The starting design is an 86-residue helical minibinder, modelled against a Dabb family protein from Bacillota.

Target sequence: MMVKHLVSWKFKPELSEEQKAAVAAEFNERLQAVKAVAEGVVDVKVIAPPLPTSSADIVLDSTFVSAEALAAYQVHPGHVEAVGVCVKPYLTDRTCCDYECE

Starting design: MREELIARFRERGYTLLEEFARELAEEAAEKHGVNKEDMVDYILLYGLLQAEGKSEEEIERELRKKFGKKYDRFDESYMEIISELN

Folding the sequences together gives this model.
């Protein structure tokens, strides 16, 4: 009945290692702030870098009590700002998988 | 109204939201044919009501009141655009 929201990206090629670390830290900080105030957000983890066998550079692993909670989270002003600050300028090659879990 | 919404967001620490709402509204206008300025207001009002702790039922009621028959198209457009970015 819970919902997993798994998203992966690559960093844009012009980013330095310092920029990559800063983007990941900022993204995580902003999403933790959304979790703290948004209803139905069970967990949010920003993983950067994932294990070296991964084709992606950065992963969002998030869990919600329902599809409705996921939808509300996506339009939450904190999430909108997180995307605008961290994702649009620095991340590319987005892949998303949403599925039900226990 | 827009200026009041922006001031309320700043009080809550959302200082960049107008900028990003305009970017999202531009995408919605391009992809779905909705009016850009109305869509900016839609996104800002939706976000403010969430930040104020309103339920989704209260938010829908307020958005339907403000946007009337346009509500269904605006909400569908917004959910599609935002789902592509996260």
């Amino acid at each position: 009945m819970m919902v997993k929201h798994l998203v992966s990206w690559k960093f844009k090629p012009e980013l330095s290692e310092e920029q990559k670390a800063a983007v990941a830290a900022e993204f995580n900080e902003r999403l933790q702030a959304v979790k703290a105030v948004a209803e139905g957000v069970v967990d949010v983890k920003v993983i950067a870098p994932p294990l070296p066998t991964s084709s992606a550079d950065i992963v969002l692993d998030s869990t919600f009590v329902s599809a409705e909670a996921l939808a509300a989270y996506q339009v939450h002003p904190g999430h909108v700002e997180a995307v605008g600050v961290c994702v649009k300028p620095y991340l590319t090659d987005r892949t998303c998988c949403d599925y039900e879990c226990e | 109204m827009r200026e009041e919404l922006i001031a309320r967001f700043r009080e809550r620490g959302y200082t960049l939201l107008e900028e990003f709402a305009r970017e999202l509204a531009e995408e919605a206008a391009e992809k779905h044919g909705v009016n850009k300025e109305d869509m900016v207001d839609y996104i800002l009002l939706y976000g403010l009501l969430q930040a104020e702790g309103k339920s989704e039922e209260e938010i829908e009621r307020e958005l339907r009141k403000k946007f009337g028959k346009k509500y269904d198209r605006f909400d569908e457009s917004y959910m599609e655009i935002i789902s592509e970015l996260n």

The binder sits mainly on the target's helical stretch from Ala72 to Lys88. Binder Phe9, Tyr14 and Leu17 gather around target Pro77, while the backbone of binder residues 15 to 17 hydrogen-bonds to target Glu81. The binder's third and fifth helices meet at target Val75, and its C-terminal end reaches target Gln74, His79 and Arg94.

All structures and outcomes here are model predictions, with no experimental test behind them. Each trial makes one or more swaps in the binder and is compared with the template, the best design so far.

Q: What do Tyr14→Ser, Ser83→Tyr and Asn86→Gln do together?

A: Tyr14 lies against target Pro77, Gly78 and Glu81. Ser83 has a backbone hydrogen bond with target Arg94, and Asn86 bonds to target Gln74 and Arg94 while touching His79. The combination is predicted to be very damaging and yields no reliable pose. Losing the ring at position 14 may matter, but the trial cannot separate the swaps.

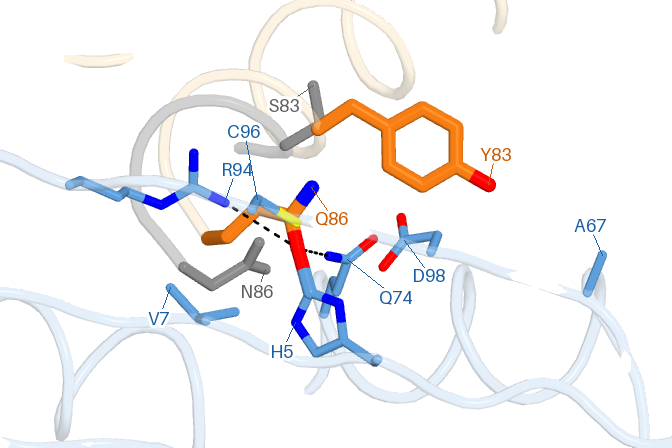
Asn86→Gln and Ser83→Tyr near target His5, Gln74 and Arg94, with old side chains in gray, new ones in orange and target residues in blue. These views use one predicted model apiece and draw its polar contacts as dashes; the discussion ignores those that don't recur across predictions.

Q: How does the binder respond to Tyr46→Gln with Gln50→Glu?

A: Both third-helix residues touch target Val75, and Gln50 also hydrogen-bonds to the backbone of target Ala72 and His76. The pair is expected to enhance affinity and becomes the template. Gln46 still meets target Val75, Glu50 rests on target Ala72 and Val75, and binder Ala51 gains target Pro77. The hydrogen bonds at position 50 disappear, as does binder Glu23's salt bridge to target Lys88. A smaller residue at 46 may let the helix settle closer, though neither swap can be credited alone.

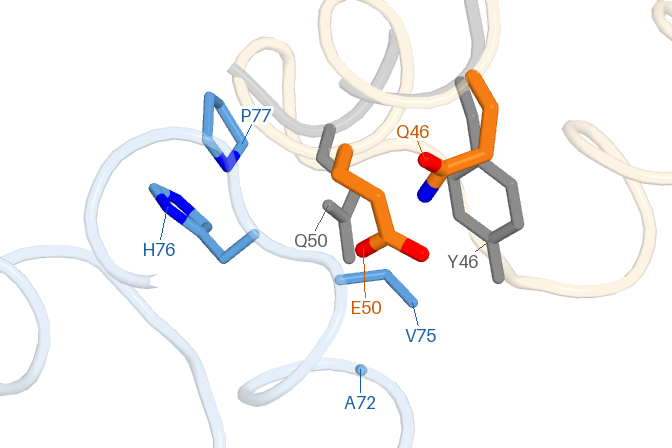
Gln50→Glu and Tyr46→Gln beside target Ala72, Val75, His76 and Pro77.

Q: What follows from Tyr14→Ile, Gln46→Arg and Leu85→Gln?

A: Tyr14 covers target Pro77, Gly78 and Glu81, Gln46 touches target Val75, and Leu85 touches target Val83. These swaps are expected to reduce affinity sharply, and the binder cannot be placed with confidence. Branched isoleucine may be a poor substitute for a flat ring, and the other swaps put charge or polarity beside valines. Any of them could contribute.

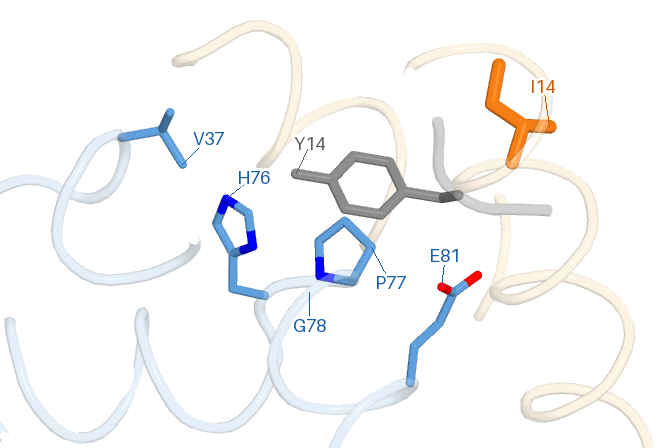
Tyr14→Ile laid onto the earlier pose, near target Pro77, Gly78 and Glu81.

Q: And Tyr14→Ala combined with Phe20→His and Glu23→Gln?

A: Tyr14 holds the same patch around target Gly78, Phe20 lies across target Glu81, Gly84 and Val85, and Glu23 only grazes target Lys88. The set is predicted to be severely damaging, with no dependable pose. Removing one ring and making another more polar plausibly weakens the packing on both sides of target Glu81.

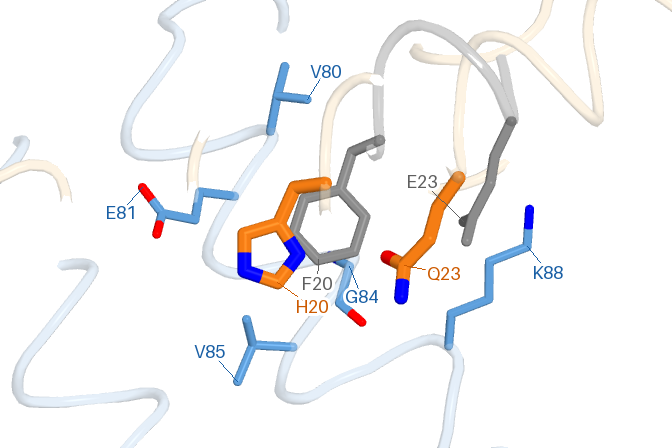
Phe20→His and Glu23→Gln near target Glu81, Gly84, Val85 and Lys88.

Q: What does Glu50→Pro do on its own?

A: Glu50 sits in the third helix, against target Ala72 and Val75. Proline is expected to reduce affinity greatly, and no convincing complex forms in the model. With its rigid ring and no backbone amide hydrogen, it probably distorts the helix where it meets the target.

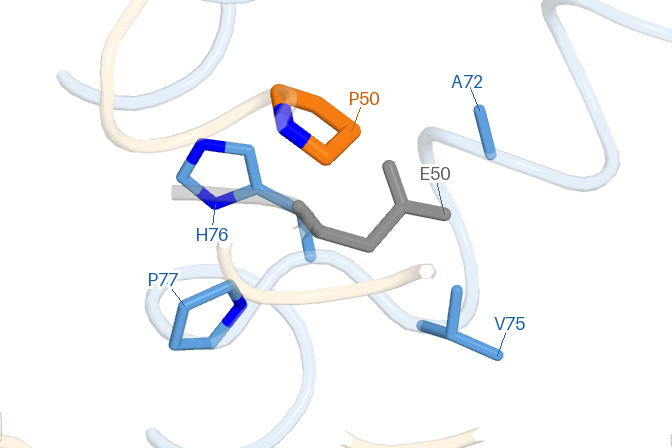
Glu50→Pro beside target Ala72, Val75, His76 and Pro77.

Q: How do Phe20→Met, Leu24→Val and Glu50→Trp fare?

A: Phe20 spans target Glu81, Gly84 and Val85, Leu24 brushes target Val80, and Glu50 touches target Ala72 and Val75. The trio is predicted to be damaging. Trp50 keeps the same partners, but Met20 reaches only target Val80, and Val24 makes no lasting contact. Although binder Glu23 regains its salt bridge, binder Leu17 loses target Pro77 and its backbone bond to Glu81. A less snug second helix may be the cause.

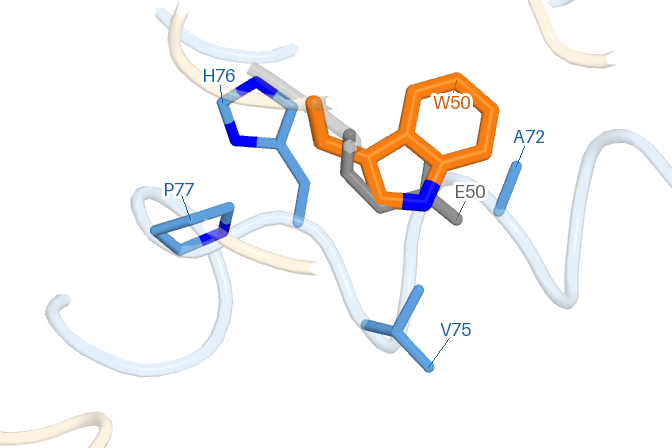
Glu50→Trp beside target Ala72, Val75, His76 and Pro77.

Q: What happens with Asn86→Leu?

A: In this template, the terminal Asn86 only skims target His79, Val83 and Arg94. Leucine is predicted to be tolerated, with no clear gain, so the template stays. It nestles among target Trp9, Phe27, Leu60, His79 and Val83 and forms backbone hydrogen bonds with target His5, Gln74 and Arg94. This largely hydrophobic pocket suits leucine, and the contacts do not explain why filling it brings no benefit.

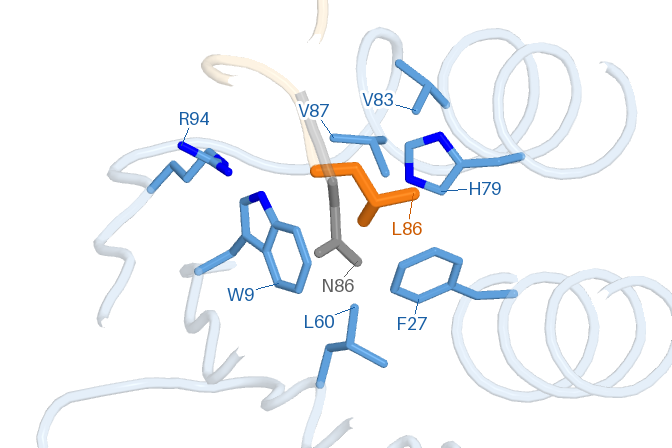
Asn86→Leu among target Trp9, Phe27, Leu60, His79 and Val83.

Q: What is the effect of Glu27→Asp, Gln46→Met and Ile82→Tyr?

A: Glu27 lightly touches target Lys88, Gln46 rests on target Val75, and Ile82 grazes target Gln74, Val75 and Val80. Together the swaps are expected to reduce affinity steeply, leaving the pose uncertain. Tyrosine may be too bulky for position 82, or aspartate may weaken the second helix, but neither is tested alone.

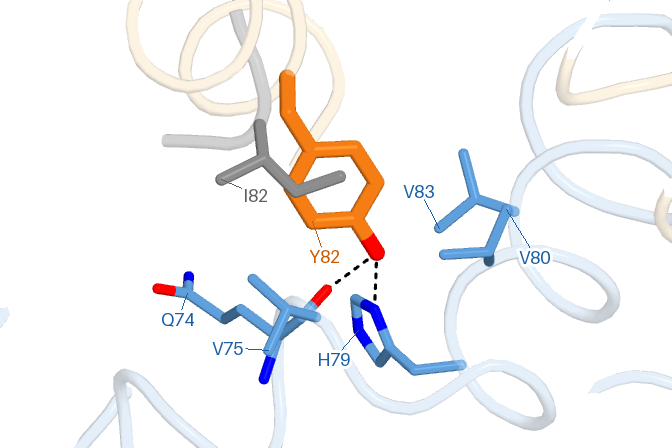
Ile82→Tyr near target Gln74, Val75, His79 and Val80.

Q: What about Gly13→His with Gly47→Trp?

A: Gly13, in a loop, just reaches target Glu81, and Gly47, in the third helix, just reaches target Pro77. Replacing both is predicted to be highly damaging, and the model finds no trustworthy placement. Glycine permits unusual turns and close approach, so histidine could strain the loop or tryptophan could wedge the proteins apart.

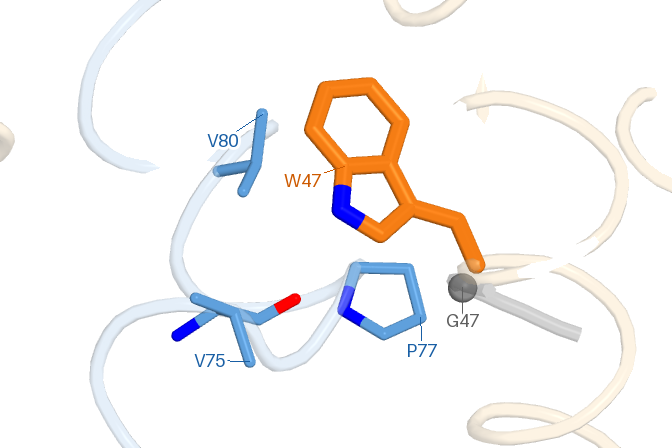
Gly47→Trp near target Val75, Pro77 and Val80.

Q: How does Leu17→Met change things?

A: Leu17, at the start of the second helix, touches target Pro77, Val80 and Glu81, and its backbone bonds to that glutamate. Methionine is expected to enhance affinity greatly and is carried into the template. It keeps all these partners, while binder Glu56 gains target Glu68 and binder Asn86 bonds to target His79. The contacts hardly explain so large a gain, but a flexible, unbranched side chain may fit this surface more closely.

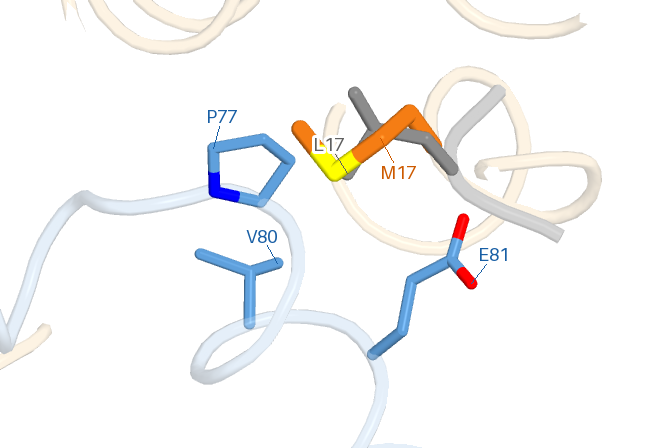
Leu17→Met against target Pro77, Val80 and Glu81.

Q: What comes of Glu19→Lys, Met79→Arg and Asn86→Ser?

A: Glu19 has no lasting target contact, and Met79 touches target Ala71. Asn86 now hydrogen-bonds to target His5 and His79 and touches Val83. The set is predicted to be advantageous, and all three swaps enter the template. Lys19 stays clear of the target. Arg79 bonds to the backbone of target Ala71 and extends to Val75, Ser86 keeps the histidine bonds and adds a backbone bond with target Gln74, and binder Leu85 gains target Lys88. The added hydrogen bonds may help, though the credit cannot be divided.

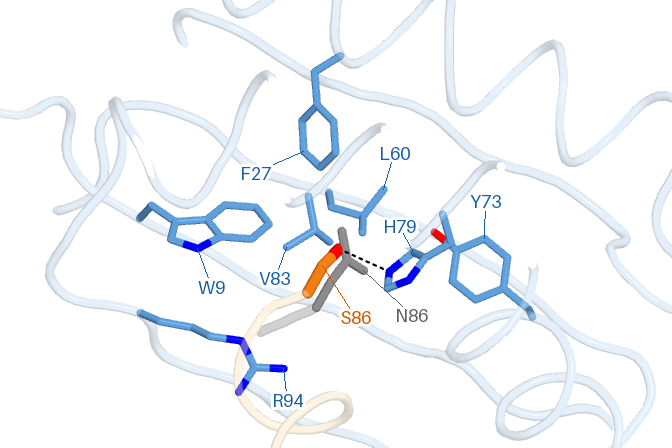
Asn86→Ser near target Trp9, His79, Val83 and Arg94.

Q: What does Tyr14→Asn do by itself?

A: Tyr14 still covers target Pro77, Gly78 and Glu81. This swap is expected to reduce affinity substantially. Asn14 scarcely reaches target Glu81, and the pose shifts: binder Leu16 moves onto target Val85 and Pro89, binder Phe9 leaves target Pro77, and binder Thr15 and Leu16 lose their backbone bonds to target Glu81. The ring seems to anchor the loop by lying flat over the target's proline and glycine, which also fits the earlier trials that removed it.

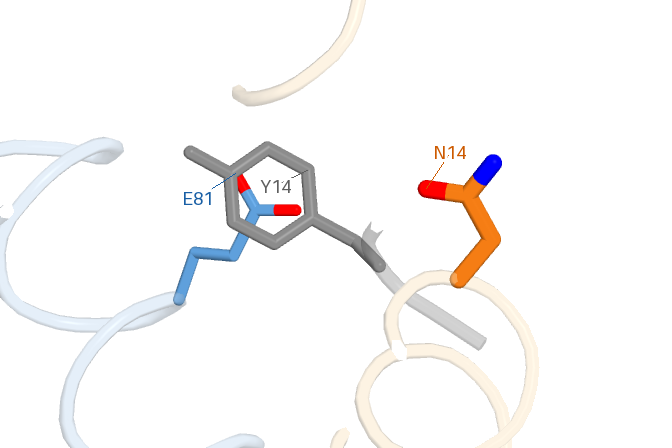
Tyr14→Asn near target Glu81, with the old binder laid onto the new pose.

Q: How does Phe20→Ile compare?

A: Phe20 rests on target Glu81, Gly84 and Val85. Isoleucine is predicted to leave affinity about unchanged and is not adopted. It keeps target Glu81 and Gly84 and trades Val85 for Val80. A ring therefore seems optional here, provided a hydrophobic side chain fits the surface.

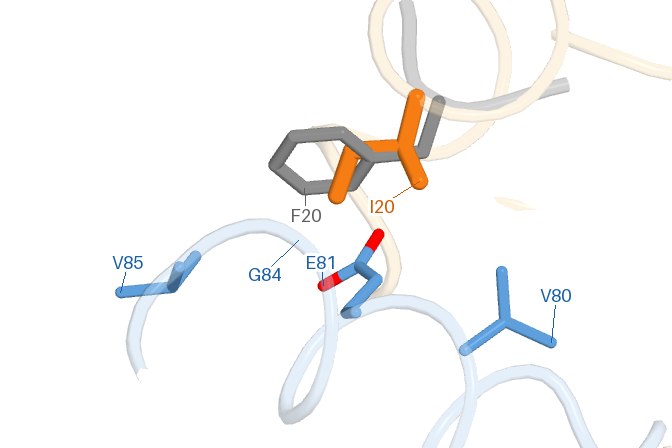
Phe20→Ile beside target Val80, Glu81, Gly84 and Val85.

Q: What is the result of Tyr78→Asp?

A: Tyr78, in the fifth helix, leans on target Val75. Aspartate is predicted to be strongly damaging. It hardly reaches the valine, and neighboring binder Arg79 loses its hold on target Ala71 and Val75. New contacts from binder Ile82 and Ser86 do not compensate. A short, charged side chain is probably poor cover for this hydrophobic spot.

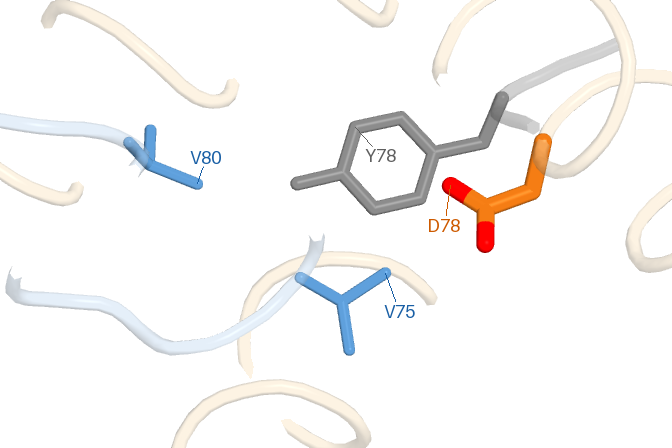
Tyr78→Asp near target Val75 and Val80.

Q: How do Ala51→Leu and Leu85→Met perform?

A: Ala51 touches target Pro77, and Leu85 lies against target Val83 and Lys88. The pair is expected to reduce affinity. Both new residues keep these partners, but binder Glu50 loses a contact it had acquired with target His76. Extra bulk at 51 may nudge the third helix outward, although Met85 could also be responsible.

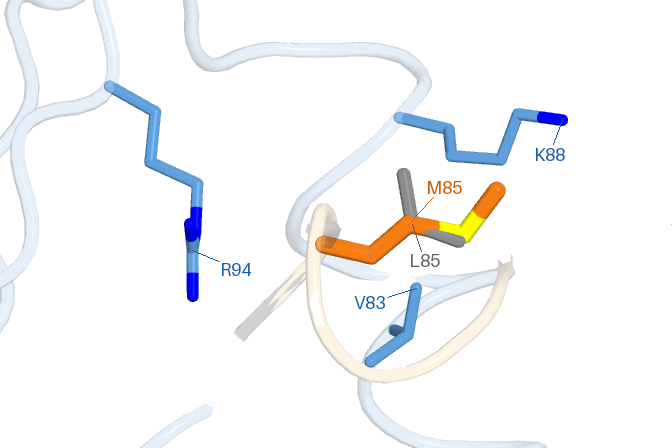
Leu85→Met near target Val83, Lys88 and Arg94.

Q: What do Leu16→Phe, Glu50→Asp and Arg79→Ile bring?

A: Leu16 touches target Glu81 and bonds to it through the backbone. Glu50 spans target Ala72, Val75 and His76, and Arg79 holds target Ala71 and Val75. The combination is predicted to be very damaging. Phe16 preserves the old contacts. Asp50 bonds to the backbone of target His76 but gives up Ala72 and Val75, and Ile79 loses steady contact altogether. The shorter side chains probably leave target Val75 less well enclosed.

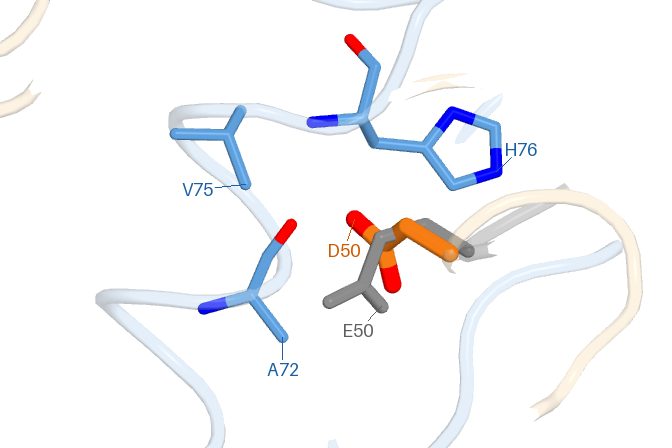
Glu50→Asp beside target Ala72, Val75 and His76.

Q: What happens when Phe9→Tyr accompanies Tyr78→Trp?

A: Phe9 touches target Pro77, and Tyr78 touches target Val75. The pair is predicted to be tolerated, without a clear advantage, and the template is retained. Tyr9 stays on the proline, Trp78 covers target Val75 and Val80, and binder Ile82 gains target His79. Both positions remain aromatic, which likely preserves the packing.

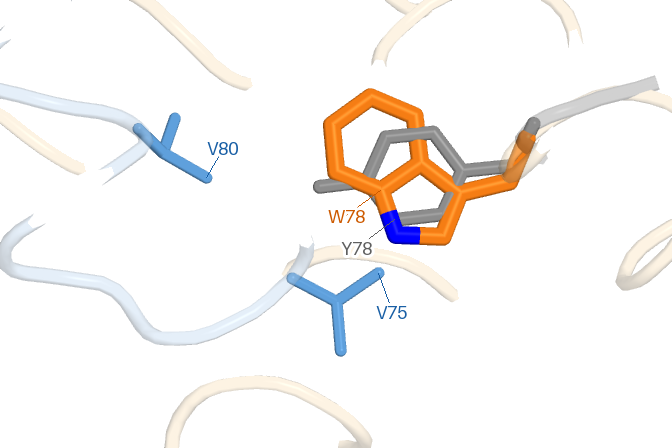
Tyr78→Trp beside target Val75 and Val80.

The best design overall carries Leu17→Met, Glu19→Lys, Tyr46→Gln, Gln50→Glu, Met79→Arg and Asn86→Ser. It is expected to bind far better than the start, and its interface is modelled with confidence, although binder Glu56 and Glu57 sit near the like-charged target Glu68.

Final design: MREELIARFRERGYTLMEKFARELAEEAAEKHGVNKEDMVDYILLQGLLEAEGKSEEEIERELRKKFGKKYDRFDESYREIISELS

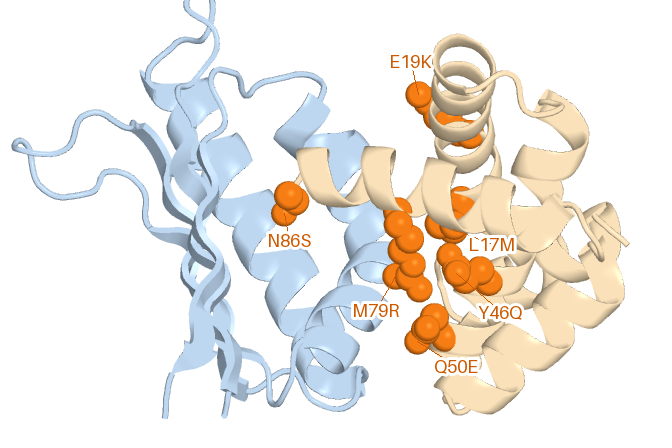
The whole final complex, with the target in pale blue, the binder in pale orange and side chains that differ from the start as orange spheres.

Around target Pro77 to Glu81, the predictions favor tyrosine at binder position 14, methionine at 17 and a loop whose backbone bonds to the glutamate. Phenylalanine or isoleucine serves at 20. Around target Val75, they favor an aromatic ring at binder position 78, with Gln46, Glu50 and Arg79 close by, though those three are supported only in combination with other swaps. The binder's terminal position 86 accepts polar or hydrophobic residues, and extra contacts there need not help.

The clearest things to avoid in the binder are a small polar replacement for Tyr14, aspartate at 78 and proline at 50. More tentatively, the predictions disfavor added bulk at 13, 47, 51 and 82, and shorter side chains at 50 and 79.